The target is a bacterial DUF4398 domain-containing protein.

Target sequence: MLKNSNTFLLFAAVLVFLAGCNSKPIHELILADTAIKAAQKAKADSLATDLYRKAENNFLRAKQDYREGYYDSCRNFADTARQTAEQAEYQALLKQSKMKGSESSDDYGSY

Starting minibinder sequence: SFVEEIYEFIIFNPDDMDEEKDKKLLKLLKKAKENGDDGYKEIYEKDKDIMPKKIREVFEKAKEQ

Predicted structure:
């Protein structure tokens, strides 16, 4: 695997700079919202309930901090919400994969 | 950007739409359309199955106009 970590980090740092580091962290909220919606589409609200609820709770706190102007805290909660929602989605997709294997024999019990 | 403004509106108004909020969202969508920013269409196509009904209807109204 090619390892040009310094060049990659410089490129990533430039991208973050272009995103506007002194503005409202709306991008972080959008990423968290998108991850929660992806988890919801995967049925994580039922298949990975604890992780999904944790993601929602962190997202709600991020929204509160955003409204109050606590942007560093907002970013932290939004990032936690995004990561937790991605975990919830992954667990839900794993459970769906197992259910699909069982469900494929549903009509005839063998097909 | 217009996409960020639209997302901000949706994120903070998920359940309590009213006539004033409907008009505000429609105005945001029309402004994006007038400026040639089609990102709002991607929001609709990605999330239409899970977005609140009142919000979905505003997107569909903007599409007519």
């Amino acid at each position: 695997m090619l390892k040009n970590s310094n060049t990659f980090l410089l490129f990533a740092a430039v991208l973050v700079f272009l995103a506007g580091c002194n503005s409202k962290p709306i991008h972080e909220l959008i990423l968290a919202d998108t991850a929660i919606k992806a988890a919801q589409k995967a049925k994580a609200d039922s298949l990975a309930t604890d992780l999904y609820r944790k993601a929602e709770n962190n997202f709600l706190r991020a929204k509160q901090d955003y409204r109050e102007g606590y942007y560093d805290s907002c970013r932290n909660f939004a990032d936690t919400a995004r990561q937790t929602a991605e975990q919830a989605e992954y667990q839900a997709l794993l459970k769906q994969s197992k259910m699909k294997g069982s469900e494929s024999s549903d009509d005839y019990g063998s097909y | 950007s217009f996409v960020e403004e639209i997302y901000e509106f949706i994120i903070f108004n998920p359940d309590d739409m009213d006539e004033e909020k409907d008009k505000k969202l429609l105005k945001l969508l029309k402004k994006a359309k007038e400026n040639g920013d089609d990102g709002y269409k991607e929001i609709y196509e990605k999330d239409k199955d899970i977005m609140p009904k009142k919000i979905r209807e505003v997107f569909e109204k903007a599409k007519e106009q």

All structures and outcomes described here are computed from models of the binding interface, not measured.

## Variant 1: Val3→Glu and Tyr40→Trp

With Val3→Glu and Tyr40→Trp in the binder, predicted binding is greatly reduced, and no reliable complex emerges. Neither original residue, in helix 1 and helix 3 respectively, consistently touches the target. The pair may disturb the binder's own fold, but their effects cannot be separated.

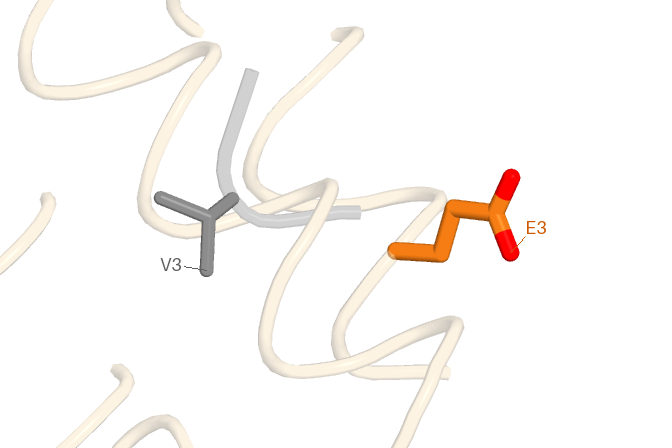
Val3→Glu overlaid on the earlier pose, with no target residue in range; close-ups show old side chains in gray, new ones in orange and target residues in blue. Here and below, any dashes link polar atoms that lie close in one sampled model; the text goes by what most predictions agree on, which may be fewer bonds.

## Variant 2: Tyr40→Met

Tyr40→Met alone reduces predicted binding. Neither side chain makes lasting contact with the target, so the interface offers no explanation, and the starting design remains the running best.

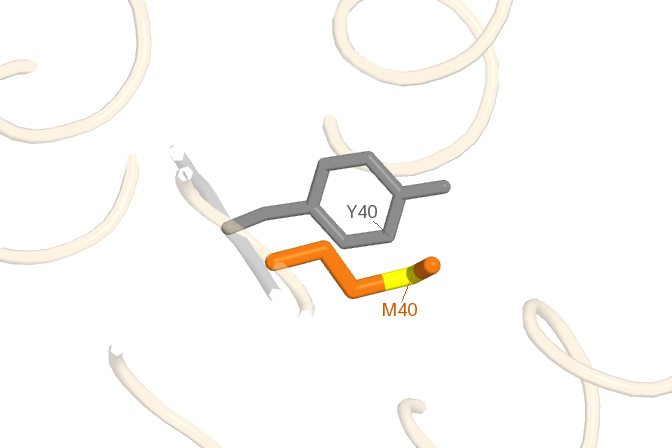
Tyr40→Met, with no target residue near enough to show.

## Variant 3: Lys46→Arg

Predicted binding is reduced by Lys46→Arg in helix 3. The backbone hydrogen bond to target Lys41 survives, but the neighbors rearrange: binder Asp47 switches its salt bridge from target Lys41 to Lys37, and binder Ile50 leaves target Gln40. Even with charge conserved, a bulkier group may unsettle nearby contacts.

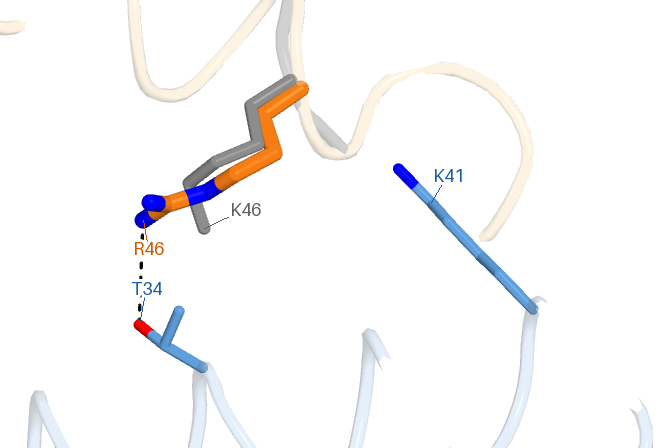
Lys46→Arg with target Thr34 and Lys41.

## Variant 4: Tyr7→Phe

Tyr7→Phe in helix 1 sharply reduces predicted binding. Both rings rest against target Ile30, yet binder Glu4 loses Ile30, Asp47 its salt bridge to target Lys41, and Ile50 its contact with target Gln40. Only a hydroxyl has been removed, which suggests that a polar tip matters here.

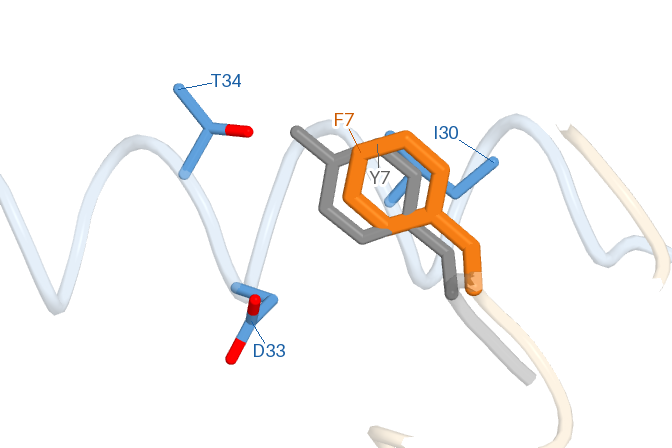
Tyr7→Phe with target Ile30, Asp33 and Thr34.

## Variant 5: Asp47→Ala

After Asp47→Ala, predicted binding is greatly reduced. The aspartate lies against target Lys37 and pairs with Lys41, although it is also near the like-charged target Asp33. Alanine keeps no stable contact, and the binder shifts, costing Ile11 its backbone hydrogen bond to target Lys63. The salt bridge appears to outweigh any repulsion.

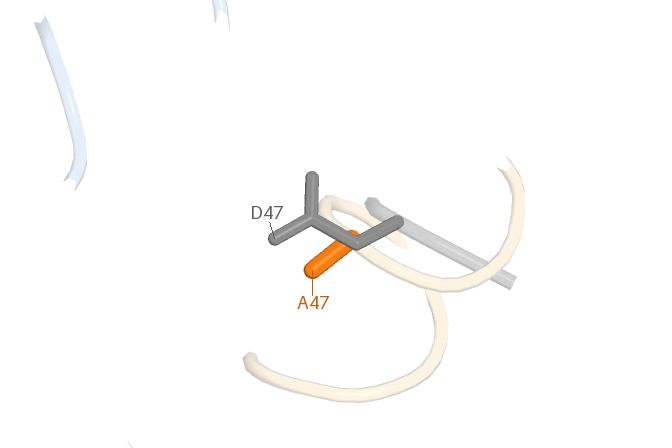
Asp47→Ala, with the old binder overlaid on the new pose and no target residue in range.

## Variant 6: Ile11→Val

Ile11→Val in helix 1 leaves predicted binding much reduced. Isoleucine nestles among target Leu29, Ile30, Asp33, Phe59 and Lys63, with its backbone hydrogen-bonded to Lys63. Valine retains only its packing against Lys63, and the binder moves. One carbon shorter, it probably underfills this largely nonpolar site.

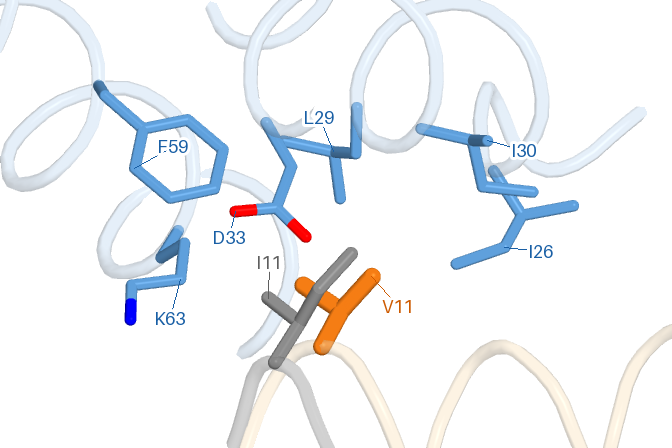
Ile11→Val with target Ile26, Leu29, Ile30, Asp33, Phe59 and Lys63.

## Variant 7: Phe12→Val

Phe12→Val greatly reduces predicted binding and leaves the binder's placement uncertain. The original ring, in helix 1, lies among target Leu29, Lys63, Tyr66 and Arg67. Lysine and arginine offer long hydrocarbon stems that a broad ring can cover, and valine is presumably too small to span them.

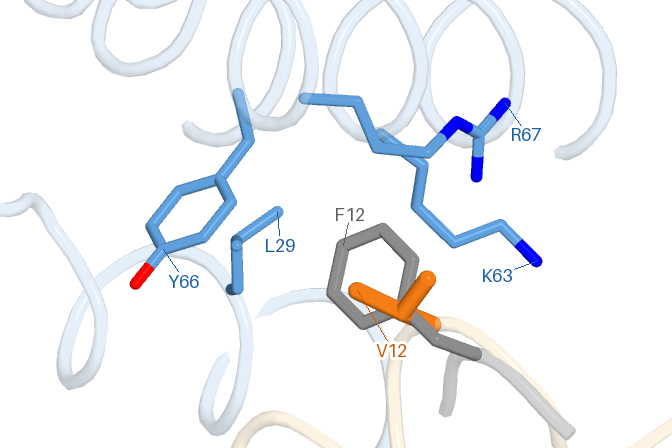
Phe12→Val with target Leu29, Lys63, Tyr66 and Arg67.

## Variant 8: Glu8→Met

With Glu8→Met in helix 1, predicted binding is improved. Glutamate touches target Ile26 and Tyr66 and hydrogen-bonds to the latter. Methionine gives up that bond, keeps both neighbors and reaches target Leu29, while binder Asp47 no longer crowds target Asp33. A flexible nonpolar chain seems to suit this hydrophobic patch better than a charge. The variant becomes the running best.

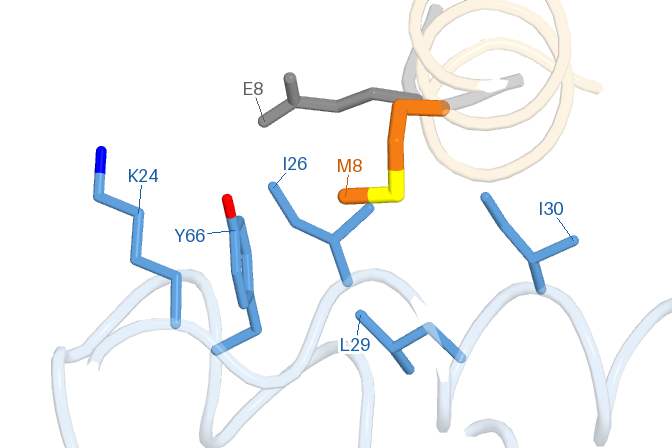
Glu8→Met with target Lys24, Ile26, Leu29, Ile30 and Tyr66.

## Variant 9: Tyr7→Gln and Lys33→Ile

Together, Tyr7→Gln and Lys33→Ile in the binder improve predicted binding, and both join Met8 in the running best. Glutamine preserves the contact with target Ile30, while binder position 33, in helix 2, has no persistent target contact before or after. Glutamine's polar tip fits the hint from Tyr7→Phe, but neither substitution can be credited alone.

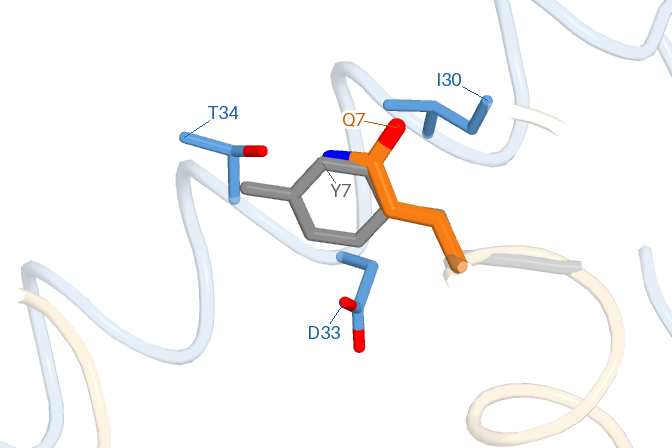
Tyr7→Gln with target Ile30, Asp33 and Thr34.

## Variant 10: Ile11→Val

Repeated in the new running best, Ile11→Val again greatly reduces predicted binding. This time valine holds target Asp33, Phe59 and Lys63, including the backbone hydrogen bond, but loses Ile30. Both valine variants lack that contact, suggesting that isoleucine's extra reach matters.

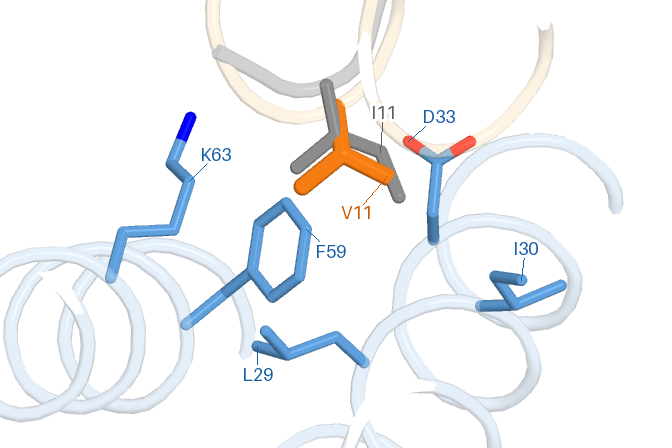
Ile11→Val with target Leu29, Ile30, Asp33, Phe59 and Lys63.

## Variant 11: Glu4→Leu and Phe12→Glu

Predicted binding is severely reduced by Glu4→Leu with Phe12→Glu, and the model cannot settle on a complex. In the running best, binder Glu4 touches target Ile30 and Phe12 covers the site around target Tyr66. Nearby positive charges may be a poor reason to trade a ring for an acid, though the leucine could also contribute.

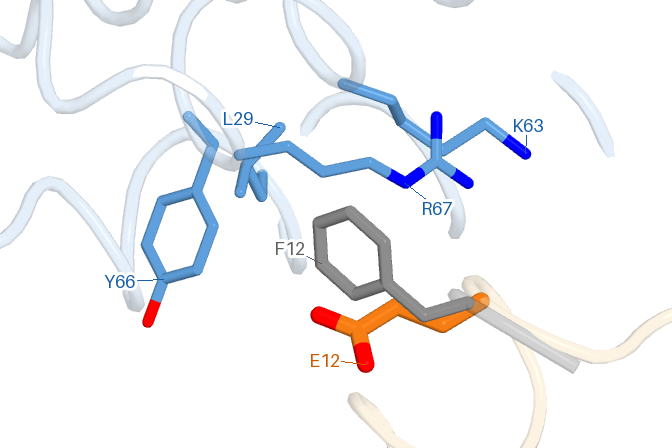
Phe12→Glu overlaid on the earlier pose, with target Leu29, Lys63, Tyr66 and Arg67.

## Variant 12: Met8→Trp and Phe12→Tyr

Combining Met8→Trp and Phe12→Tyr greatly reduces predicted binding, with no dependable binding geometry. In the running best, Met8 fits against target Ile26, Leu29, Ile30 and Tyr66, sharing Leu29 and Tyr66 with binder Phe12. Enlarging both side chains may overcrowd this surface, although either could be responsible.

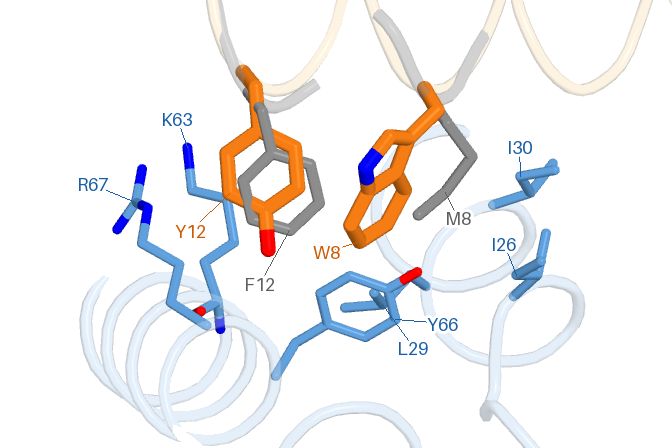
Met8→Trp and Phe12→Tyr overlaid on the earlier pose, with target Ile26, Leu29, Ile30, Lys63, Tyr66 and Arg67.

## Variant 13: Ile11→Ser and Asp47→Glu

Ile11→Ser with Asp47→Glu brings a large reduction in predicted binding. Serine hydrogen-bonds to target Asp33 and keeps the backbone bond to Lys63, but isoleucine's packing is gone. Asp47 in the running best pairs with target Lys37 and Lys41, whereas the longer glutamate pairs only with Lys37 and approaches the negative Asp33. Both changes plausibly count against the variant.

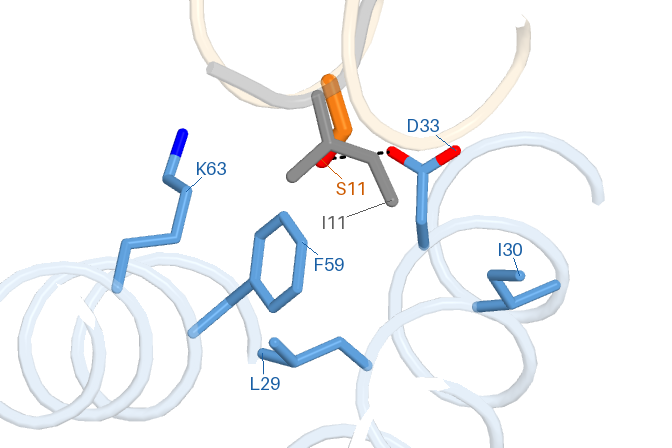
Ile11→Ser with target Leu29, Ile30, Asp33, Phe59 and Lys63.

## Variant 14: Gln7→Leu

With Gln7→Leu, predicted binding is strongly reduced. Glutamine sits against target Ile30, while leucine only grazes Ile26 and Ile30 as the binder repositions. New contacts appear, including a salt bridge from binder Glu4 to target Lys24, but binder Ile11 loses hold of target Lys63. As with phenylalanine, a wholly nonpolar residue seems ill suited here, despite the hydrophobic neighbor.

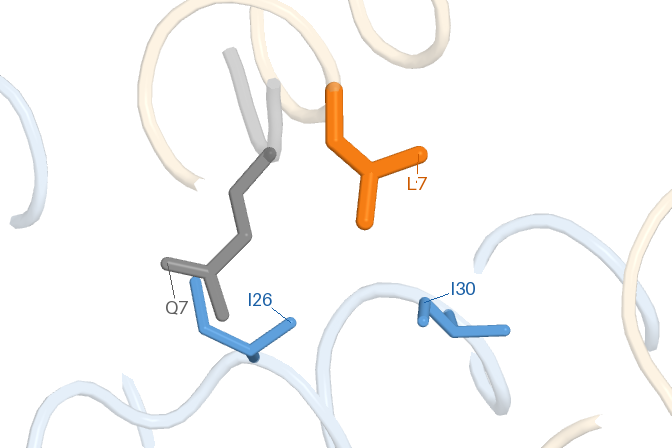
Gln7→Leu, with the old binder overlaid on the new pose, beside target Ile26 and Ile30.

## Variant 15: Asp47→Tyr and Ile50→Ser

The pair Asp47→Tyr and Ile50→Ser greatly reduces predicted binding. Tyrosine hydrogen-bonds to target Asp33 and leans on Lys37, but cannot form salt bridges. In the loop, isoleucine lies along target Lys37, Gln40 and Lys41, whereas serine merely brushes Lys37. Binder Lys46 also loses its backbone bond to target Lys41. Charge pairing and packing disappear together, so their shares are unknown.

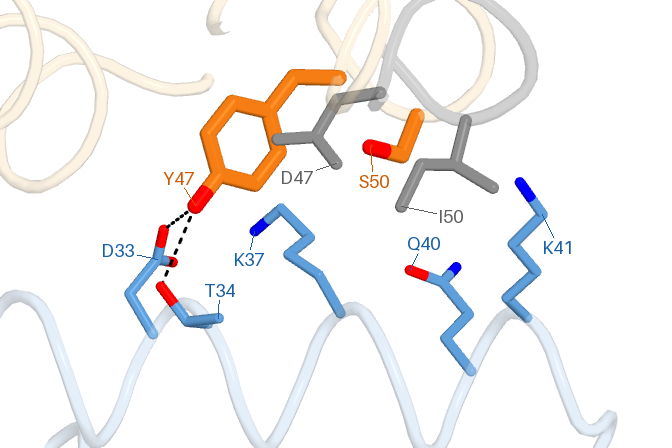
Asp47→Tyr and Ile50→Ser with target Asp33, Thr34, Lys37, Gln40 and Lys41.

## Variant 16: Ile11→Gln and Phe12→Ala

Predicted binding is far lower with Ile11→Gln and Phe12→Ala, and no credible arrangement is found. The original residues together cover the target from Leu29 and Ile30 across to Phe59 and Tyr66. Making one polar and truncating the other probably removes much of the binder's hydrophobic anchor.

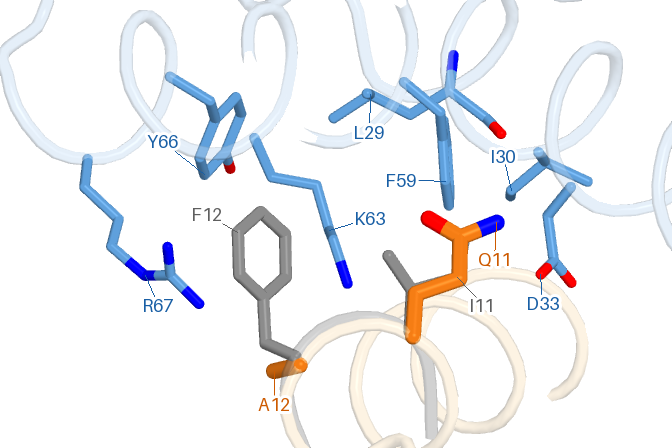
Ile11→Gln and Phe12→Ala overlaid on the earlier pose, with target Leu29, Ile30, Asp33, Phe59, Lys63, Tyr66 and Arg67.

## Variant 17: Ile11→Glu

Ile11→Glu greatly reduces predicted binding, leaving the complex poorly defined. In isoleucine's place, a carboxylate would face target Ile30 and Phe59 and sit beside the negative Asp33. Partial burial and repulsion likely outweigh any attraction to target Lys63.

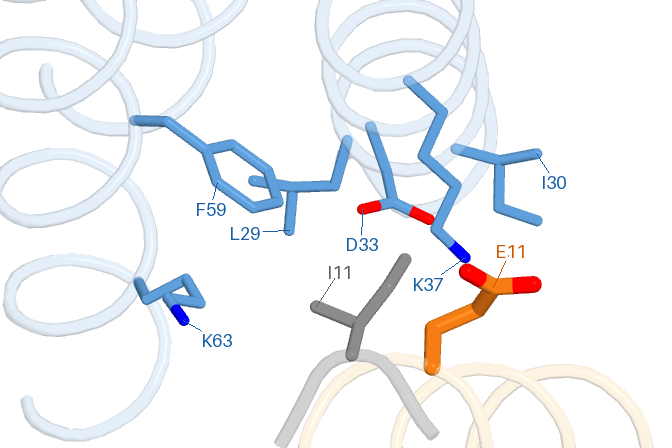
Ile11→Glu with target Leu29, Ile30, Asp33, Lys37, Phe59 and Lys63.

## Variant 18: Pro14→Gln

Pro14→Gln, in the loop after helix 1, improves predicted binding and enters the running best. Proline skims target Lys63, while glutamine lightly meets target Asp33 and Lys37. Such faint contacts do not explain the gain, though a polar side chain or a freer backbone may help.

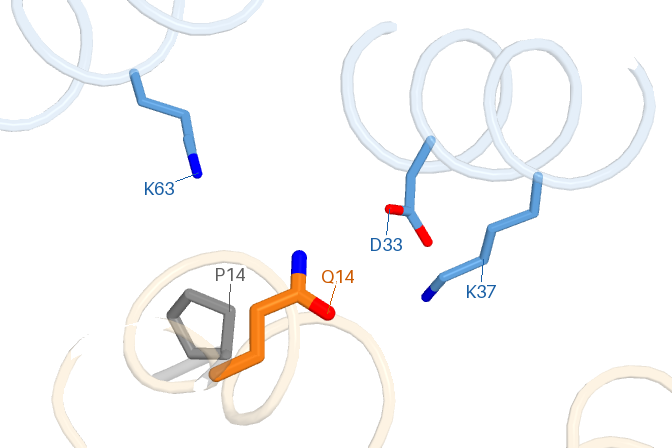
Pro14→Gln with target Asp33, Lys37 and Lys63.

## What the target wants from a binder

The best design overall carries Tyr7→Gln, Glu8→Met, Pro14→Gln and Lys33→Ile. Its interface is modelled with confidence, and predicted binding is greatly improved over the start.

Final sequence: SFVEEIQMFIIFNQDDMDEEKDKKLLKLLKKAIENGDDGYKEIYEKDKDIMPKKIREVFEKAKEQ

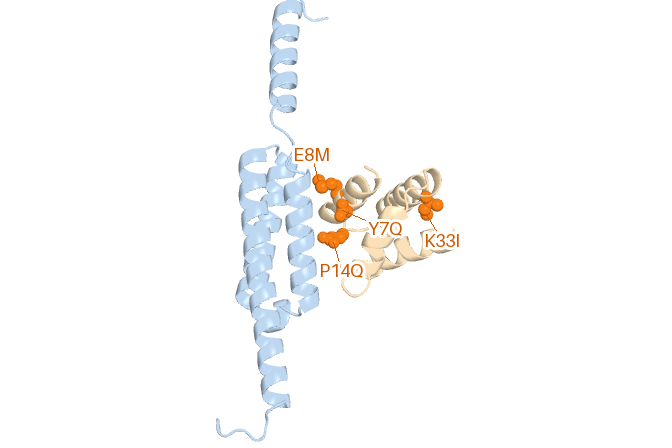
The final complex, with the target pale blue, the binder pale orange and side chains that differ from the start as orange spheres.

The predictions favor a closely fitted hydrophobic cluster on binder helix 1. Position 8 suits flexible methionine against target Ile26, Leu29, Ile30 and Tyr66. Position 11 calls for isoleucine, reaching target Ile30 and Phe59 while its backbone bonds to Lys63. Position 12 favors phenylalanine among target Leu29, Lys63, Tyr66 and Arg67, with a backbone bond to Arg67 in the final model. Alongside, binder Glu4 and Gln7 touch target Ile30, and position 7 appears to need a polar tip.

A second patch centers on target Lys41, which meets the backbone of binder Lys46, the short acidic side chain of Asp47 and the nonpolar Ile50. Glutamine is favored over proline at binder position 14.

The predictions argue against shortening Ile11 or Phe12, putting polar or charged groups at position 11, enlarging positions 8 and 12 together, making position 7 wholly nonpolar, swapping Lys46 for arginine or removing the charge of Asp47. Even binder Tyr40, away from the interface, is best kept.